The binder covered a patch of a SnoaL-like domain-containing protein where β-strands offered a largely nonpolar surface, bordered by helices and by a loop bearing acidic side chains. All the structures here were modeled, so every effect on binding is a prediction rather than a measurement.

Target sequence: MAAEGVPAAREALLRRMYEVFSTDERDTFVPHCLAPDVDWPNVLDGVRLHGREAVRAYWARQFAAGHPLVRLEALRPDDGDAVVATVRLGMRDAEDDHWAGTVEHVYRFGGDGLVTRMDVRAAASDA

Starting binder, 66 residues: MSEEQKEIKELIEEITEIIADLAEKGNEKLAKKYGYMLQAKEFNGGIVEILREFLEEVKEVAKELQ

Predicted complex (target, then binder):
């Protein structure tokens, strides 16, 4: 996985977060990756979620409805001290994993090294 | 509801209709695959640009199968 130019602590945190997202360790890792006042998107409802518990609840609703998968494919630095993750999205059922396309998750960090904000954007085209 | 939220909802509805039509026409495996892809995009990627791109893909595949 490519991560050139990303500080090692940020790479480790983000890599771990994507590793645990679809596991029973997801909620335990929240205080190690998300700031207490984290600002996280609920794009479908057109709102921002604020705080760890709102994000945990949002993720719990996803896993109640299915089994989403996220696979971190690359990290790169971006303007404003952000880190951009290239992420492949998927769903798991009883028989198989079903992989969809990729997106970008844009992360901002606080002075304590925890994520303060995430934004979703379309993946850059390599055409 | 914002303009972006309305467009997201309309895109999801249109994609869902095409997926349902694929299943009705005997393309059940493909329809199942696209259903999971839509759900994945809704949860962790659900912005207008991503859904527009997916709609164009689904439309093109449905056209090729006609």
């Amino acid at each position: 996985m490519a991560a050139e130019g990303v500080p090692a602590a940020r790479e480790a945190l983000l890599r771990r977060m994507y590793e645990v997202f679809s596991t029973d360790e997801r909620d335990t890792f929240v205080p190690h990756c998300l700031a207490p006042d984290v600002d996280w998107p609920n794009v479908l409802d057109g709102v921002r979620l604020h705080g760890r518990e709102a994000v945990r609840a949002y993720w719990a609703r996803q896993f109640a409805a299915g089994h989403p998968l996220v696979r971190l494919e690359a990290l790169r630095p971006d303007d404003g001290d952000a880190v951009v993750a290239t992420v492949r999205l998927g769903m798991r059922d009883a028989e198989d994993d079903h992989w969809a396309g990729t997106v970008e998750h844009v992360y901002r960090f606080g002075g304590d090294g925890l994520v303060t904000r995430m934004d979703v954007r379309a993946a850059a085209s390599d055409a | 509801m914002s303009e972006e939220q309305k467009e997201i909802k309309e895109l999801i509805e249109e994609i869902t209709e095409i997926i349902a039509d694929l299943a009705e026409k005997g393309n059940e495996k493909l329809a199942k695959k696209y259903g999971y892809m839509l759900q994945a995009k809704e949860f962790n990627g659900g912005i207008v640009e991503i859904l527009r791109e997916f709609l164009e893909e689904v439309k093109e595949v449905a056209k090729e199968l006609q």

The binder's second helix supplied most of the starting interface. Its Y36, M37 and A40 lay on the target's strands, its K32 reached the acidic loop, and its F43 met target Q62, P68 and M91. Binder N44 and I47 in the following loop, Q5 in the first helix and I50 in the third extended the footprint. Each trial mutated the binder and was compared with the baseline, the best design up to that point.

In trial 1, Y36S/Q39L yielded a binder predicted to grip the target more firmly than the starting design. Serine kept the tyrosine's contacts with target M91 and H98 but no longer reached D93. Leucine stayed against target M91 while giving up glutamine's hydrogen bond to the A65 backbone, and binder K41 newly engaged target A100. A nonpolar leucine may suit the neighboring methionine, though neither mutation was tested alone. Both entered the baseline.

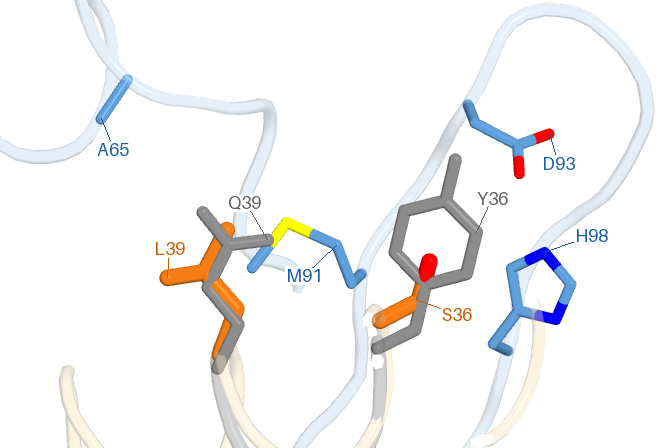
Y36S/Q39L near target A65, M91, D93 and H98, with old side chains in gray, new ones in orange and target residues in blue. These views use one predicted model apiece and draw its polar contacts as dashes; the text follows the consensus of the predictions, so the two can differ.

In trial 2, M37F/G46N seemed strongly unfavorable to modeled binding. Binder M37 had rested on target A100, while G46, in the loop, only grazed target V43. The variant could not be placed reliably on the target, leaving no new contacts to interpret. Either a rigid ring or the loss of glycine's backbone freedom might have disturbed the fit. The baseline stood.

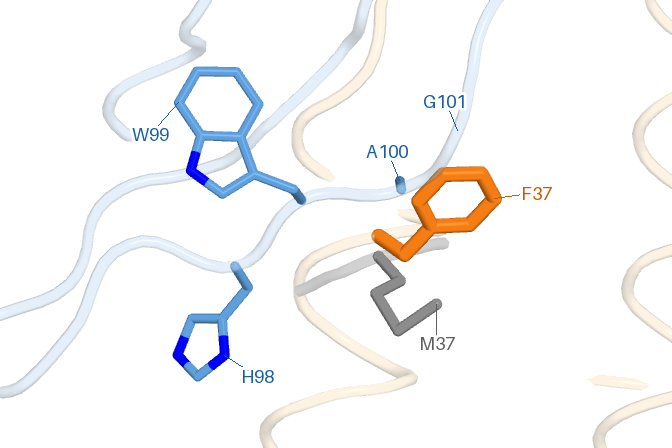
M37F laid onto the earlier design's pose, beside target H98, W99, A100 and G101.

In trial 3, K41A/G46V probably left the binder holding the target far less tightly, according to the prediction. Binder K41 had touched target A100 and hydrogen-bonded to its backbone. No trustworthy complex emerged. Alanine may have been too short to keep that contact, or branched valine may have strained the loop, and both were discarded.

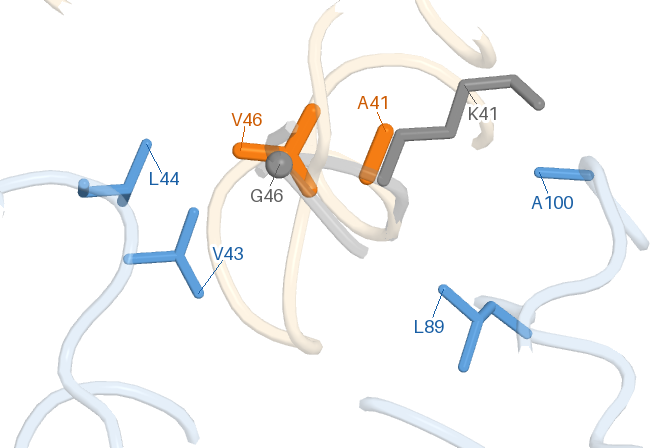
K41A/G46V with target V43, L44, L89 and A100.

In trial 4, K32R was computed to be an affinity-enhancing change. In the baseline, lysine formed a salt bridge with target D93, whereas arginine bridged to both D93 and E95. Its longer reach and broad, positively charged tip plausibly matched the acidic loop better. K32R was carried forward.

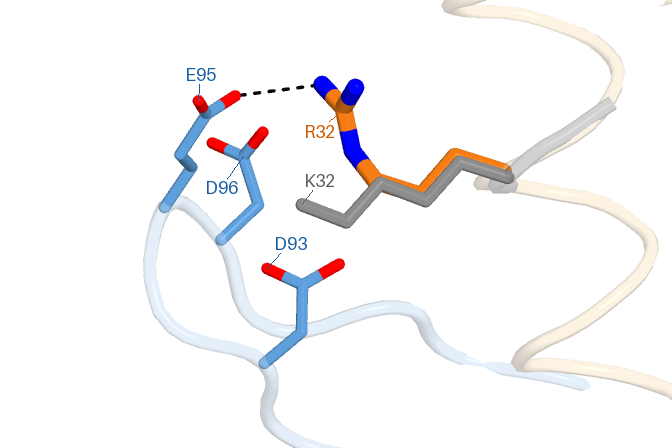
K32R beside target D93, E95 and D96.

In trial 5, with F43L included, the binder was expected to underperform the baseline. At the end of the second helix, this residue's backbone still hydrogen-bonded to target Y58 and Q62. Its side chain, however, lost target A65 and M91 while gaining L44, and binder I47 parted from target V120. In this setting the larger ring apparently filled the site better, and phenylalanine stayed.

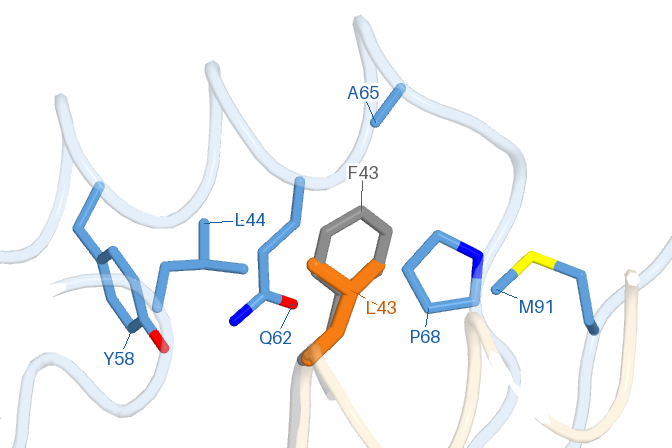
F43L among target L44, Y58, Q62, A65, P68 and M91.

In trial 6, F43L/G46K gave a large loss in predicted binding relative to the baseline. The lysine lay against target V43 and L44 and hydrogen-bonded to the latter's backbone, yet the binder's backbone lost its bonds to target Y58 and H105. Since F43L alone had cost less, G46K appeared to add harm, perhaps by shifting the loop. New contacts need not repay the ones they displace, and the pair was dropped.

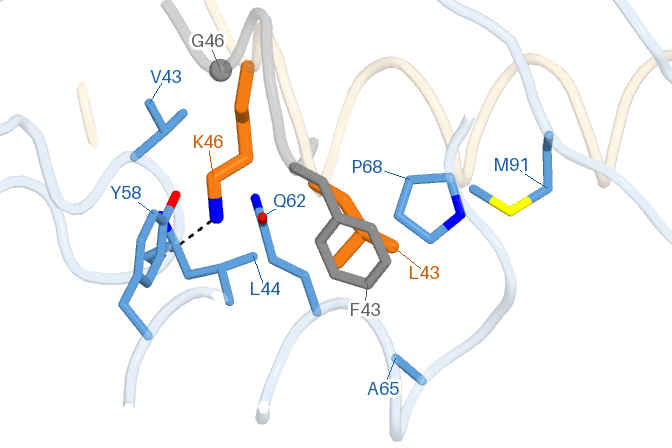
F43L/G46K with target V43, L44, Y58, Q62 and M91.

In trial 7, R32I/N44Q produced a binder predicted to grip far less firmly than the baseline. Binder R32 had paired with the acidic loop, while N44 had touched target L89 and hydrogen-bonded to Q62 and, through its backbone, H105. The variant's placement was uncertain. Isoleucine cannot form salt bridges, but its effect could not be separated from the glutamine's. Neither was kept.

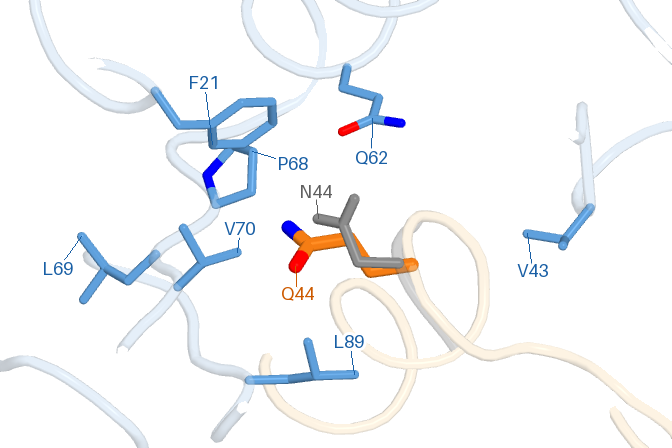
N44Q among target F21, Q62, P68 and L89.

In trial 8, A40V appeared highly unfavorable to computed binding. The alanine had nestled against target L89, G90 and M91, and with valine no dependable arrangement was found. A glycine in a strand lets a helix approach closely, so there was probably no room for a branched side chain. Alanine remained.

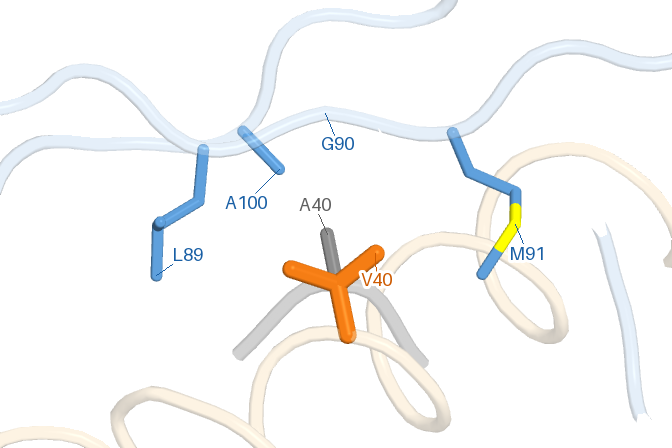
A40V facing target L89, G90, M91 and A100.

In trial 9, I8Y/R32Y left the binder with much weaker predicted binding. Binder I8, in the first helix, had only brushed target V43, whereas R32 had formed salt bridges with target D93 and E95. The variant found no convincing position. Lost charge was a plausible cause, as was added bulk at position 8, and the baseline was unchanged.

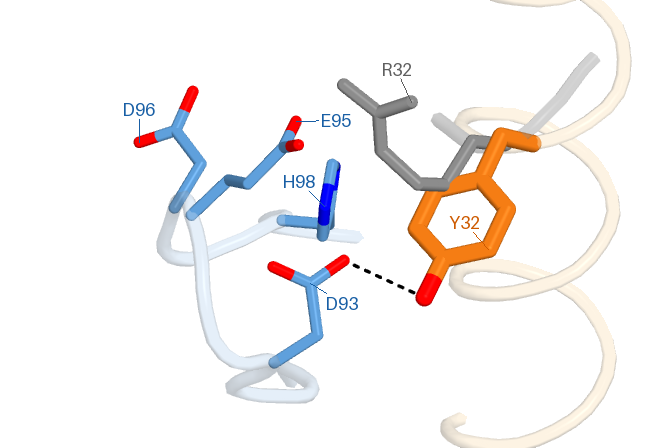
R32Y near target D93, E95, D96 and H98.

In trial 10, K33D was modeled as a sharply affinity-reducing change. This second-helix lysine had made only glancing contact with target H98, and the variant gave no reliable complex, so contacts did not explain the loss. One possibility was repulsion between aspartate and the target's acidic loop. Lysine was retained.

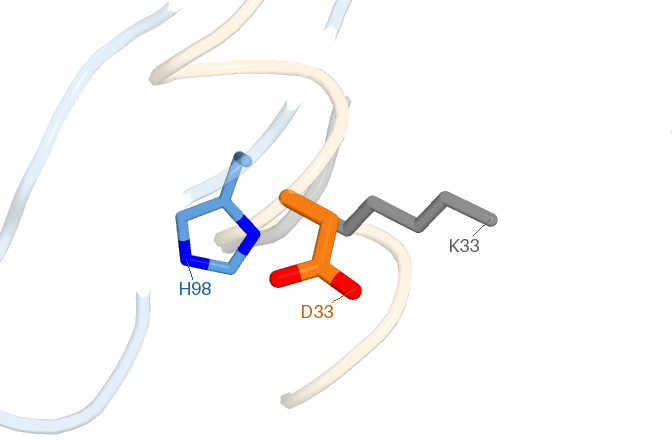
K33D laid onto the earlier design's pose, next to target H98.

In trial 11, with N44L/I50N in place, the binder was expected to outbind the baseline. Position 44 gave up its hydrogen bonds to target Q62 and H105, and the leucine settled among target F21, P68 and L89. Position 50 went from resting on target V103 and A122 to skimming T102 and V103. Filling a nonpolar pocket seemed the likelier source of the gain, although the pairing left this unproven. Both mutations joined the baseline.

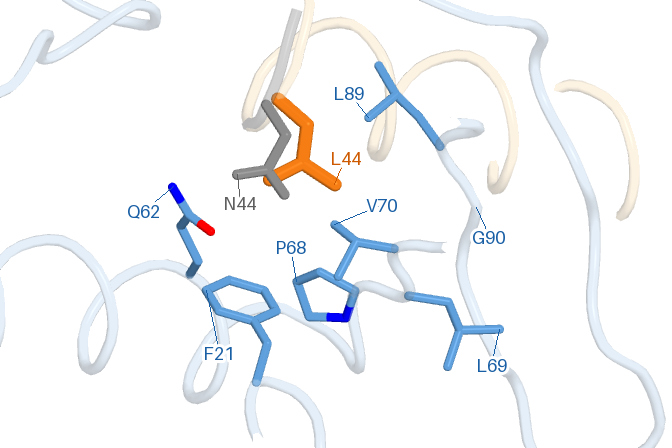
N44L among target F21, Q62, P68 and L89.

In trial 12, the result for A40Y/N50A was a steep loss in predicted binding. Binder A40 had sat against target G90 and M91, while N50 had hardly engaged the target. The variant could not be positioned with confidence. Crowding by tyrosine would agree with the A40V result, though N50A might have contributed. The pair was set aside.

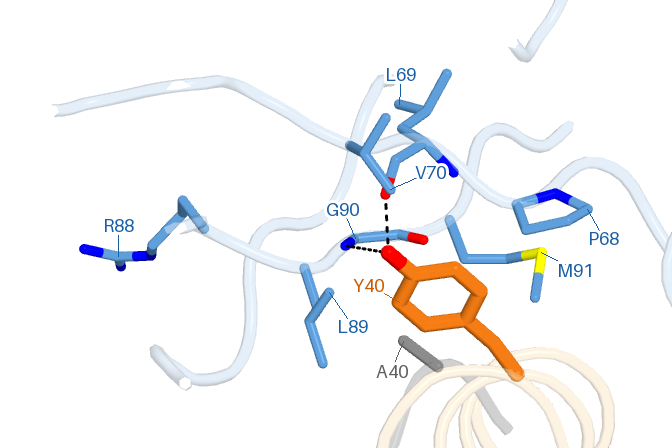
A40Y with target P68, L89, G90 and M91.

In trial 13, S36R yielded a binder computed to hold the target less firmly than the baseline. Arginine kept serine's contacts with target M91 and H98 and added a salt bridge to D93, but binder R32 no longer lay against D93. The arginines may have competed for the same acidic group, making the new bridge a poor trade. Serine stayed.

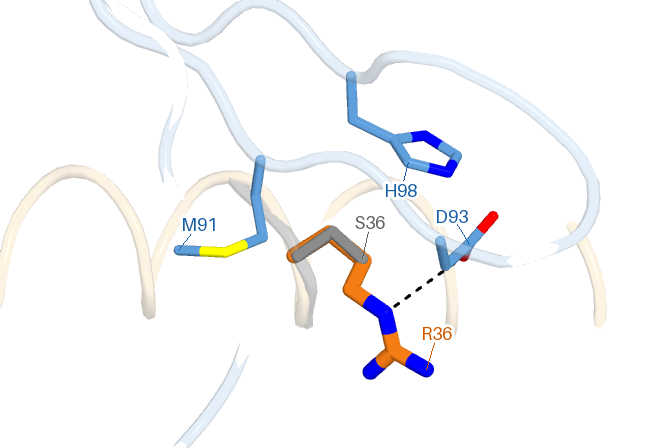
S36R beside target M91, D93 and H98.

In trial 14, F43L, placed in the current baseline, seemed strongly favorable to modeled binding. Leucine kept the contact with target A65 and the backbone hydrogen bond to Q62, but lost the bond to Y58 and the packing against target L44, Q62 and M91. Elsewhere, binder Q5, A40 and I47 gained contact with target G46, L89 and V103, respectively.

The same mutation had lowered predicted affinity in trial 5, and only N44L/I50N distinguished the two baselines. Perhaps, once binder L44 occupied the pocket, a smaller neighbor let the binder settle better against the strands. A mutation's value can depend on the residues around it, and this time F43L was adopted.

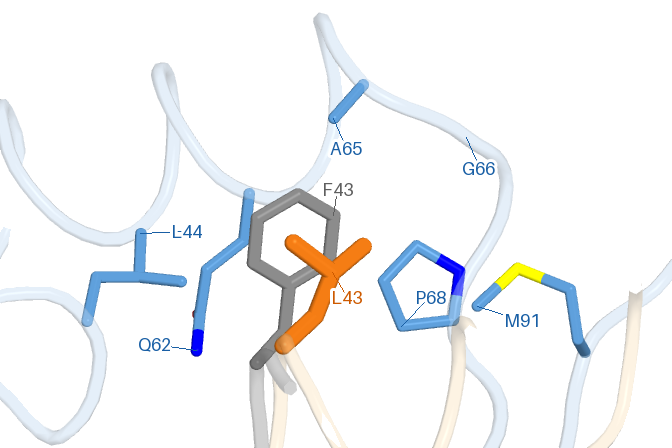
F43L near target L44, Q62, A65, P68 and M91.

In trial 15, E42I probably left the binder attached much less tightly, judging by the prediction. Both side chains at this second-helix position only grazed target L44. Binder A40 and I47 lost their new contacts with target L89 and V103, although binder Q5 and K41 gained hydrogen bonds. These mixed changes did not account for so large a loss. Glutamate was kept.

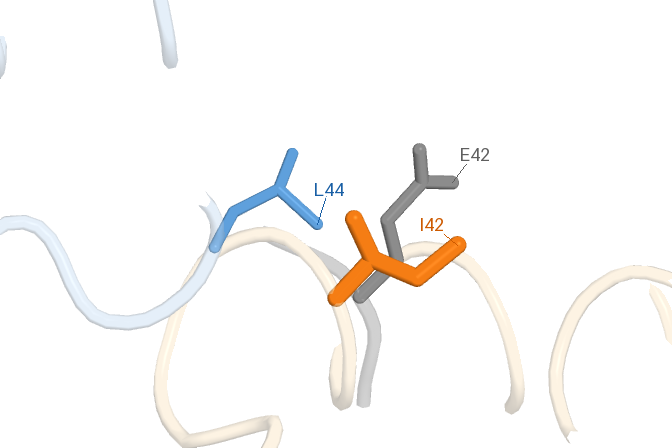
E42I next to target L44.

In trial 16, S36D/I47T was predicted to be an affinity-reducing change. Aspartate gained a hydrogen bond to target H98 but brought its negative charge close to D93. In the binder's loop, threonine kept contact with target R121 and A122 but lost V103. Repulsion, reduced nonpolar contact or both could have been responsible, and neither mutation went forward.

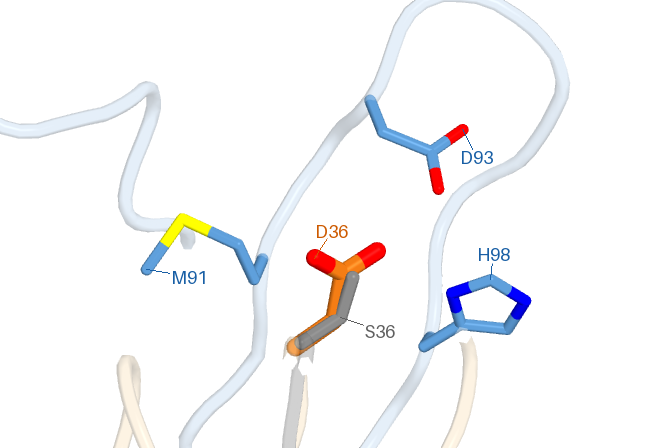
S36D beside target M91, D93 and H98.

In trial 17, with R32K included, the binder was expected to fall short of the baseline. Arginine had lain against target D93 and formed a salt bridge with E95, whereas lysine made no lasting contact. This reversal agreed with trial 4 and suggested that reach and shape mattered as well as charge. Arginine remained.

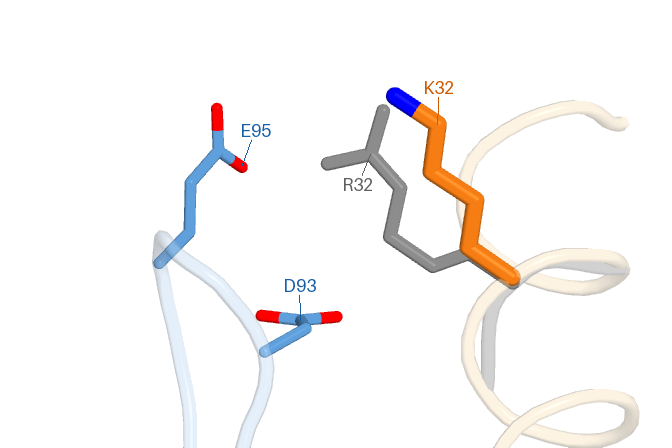
R32K near target D93 and E95.

In trial 18, K41L brought a gain over the baseline in computed binding. Both side chains rested on target A100, a small nonpolar residue that may prefer an uncharged neighbor. Binder K9 also gained a salt bridge with target D45, Q5 a hydrogen bond to the target's L44 backbone, and K33 a contact with target H98, while A40 and I47 slipped off target L89 and V103. The benefit may therefore have been partly indirect. K41L was kept.

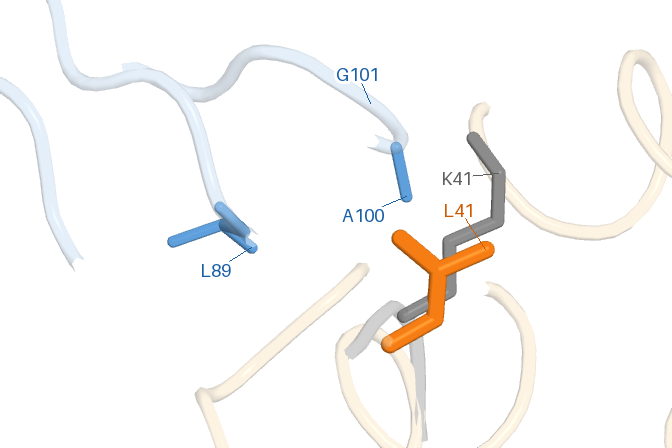
K41L with target L89, A100 and G101.

The best design overall carried K32R/Y36S/Q39L/K41L/F43L/N44L/I50N. It had a confidently modeled interface and was predicted to bind far better than the starting design.

Final sequence: MSEEQKEIKELIEEITEIIADLAEKGNEKLARKYGSMLLALELLGGIVENLREFLEEVKEVAKELQ

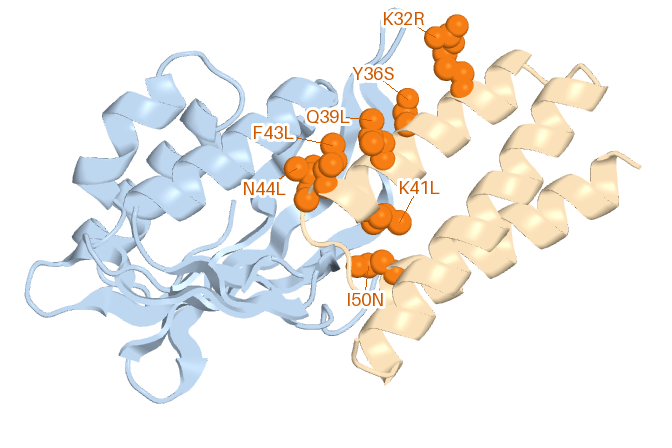
The whole final complex, with the target in pale blue, the binder in pale orange and side chains that differ from the start as orange spheres.

Against this target, the predictions favored a binder whose second helix and following loop laid a close-fitting nonpolar face across the strands. Binder A40 suited the tight approach to target G90 and M91, L39 rested on M91, and M37 and L41 covered target A100. Binder L44 sat by target P68 and L89, and I47 lay along target V120 to A122. Leucine was preferred at binder position 43 only once N44L/I50N was present. Around this core, the favored design had arginine at 32 facing the acidic loop, a small neutral serine at 36, and polar contacts from Q5 and K9 to target V43 through D45 and from N50 to the target's T102 backbone.

The predictions argued against enlarging binder A40, placing a charge at 36, making 33 acidic or exchanging E42 for isoleucine. Every replacement of R32 or G46 also lowered expected binding. The evidence for keeping G46 and I47, and for choosing S36, L39, L44 and N50, came largely from paired mutations, so those preferences were less certain than the ones tested singly.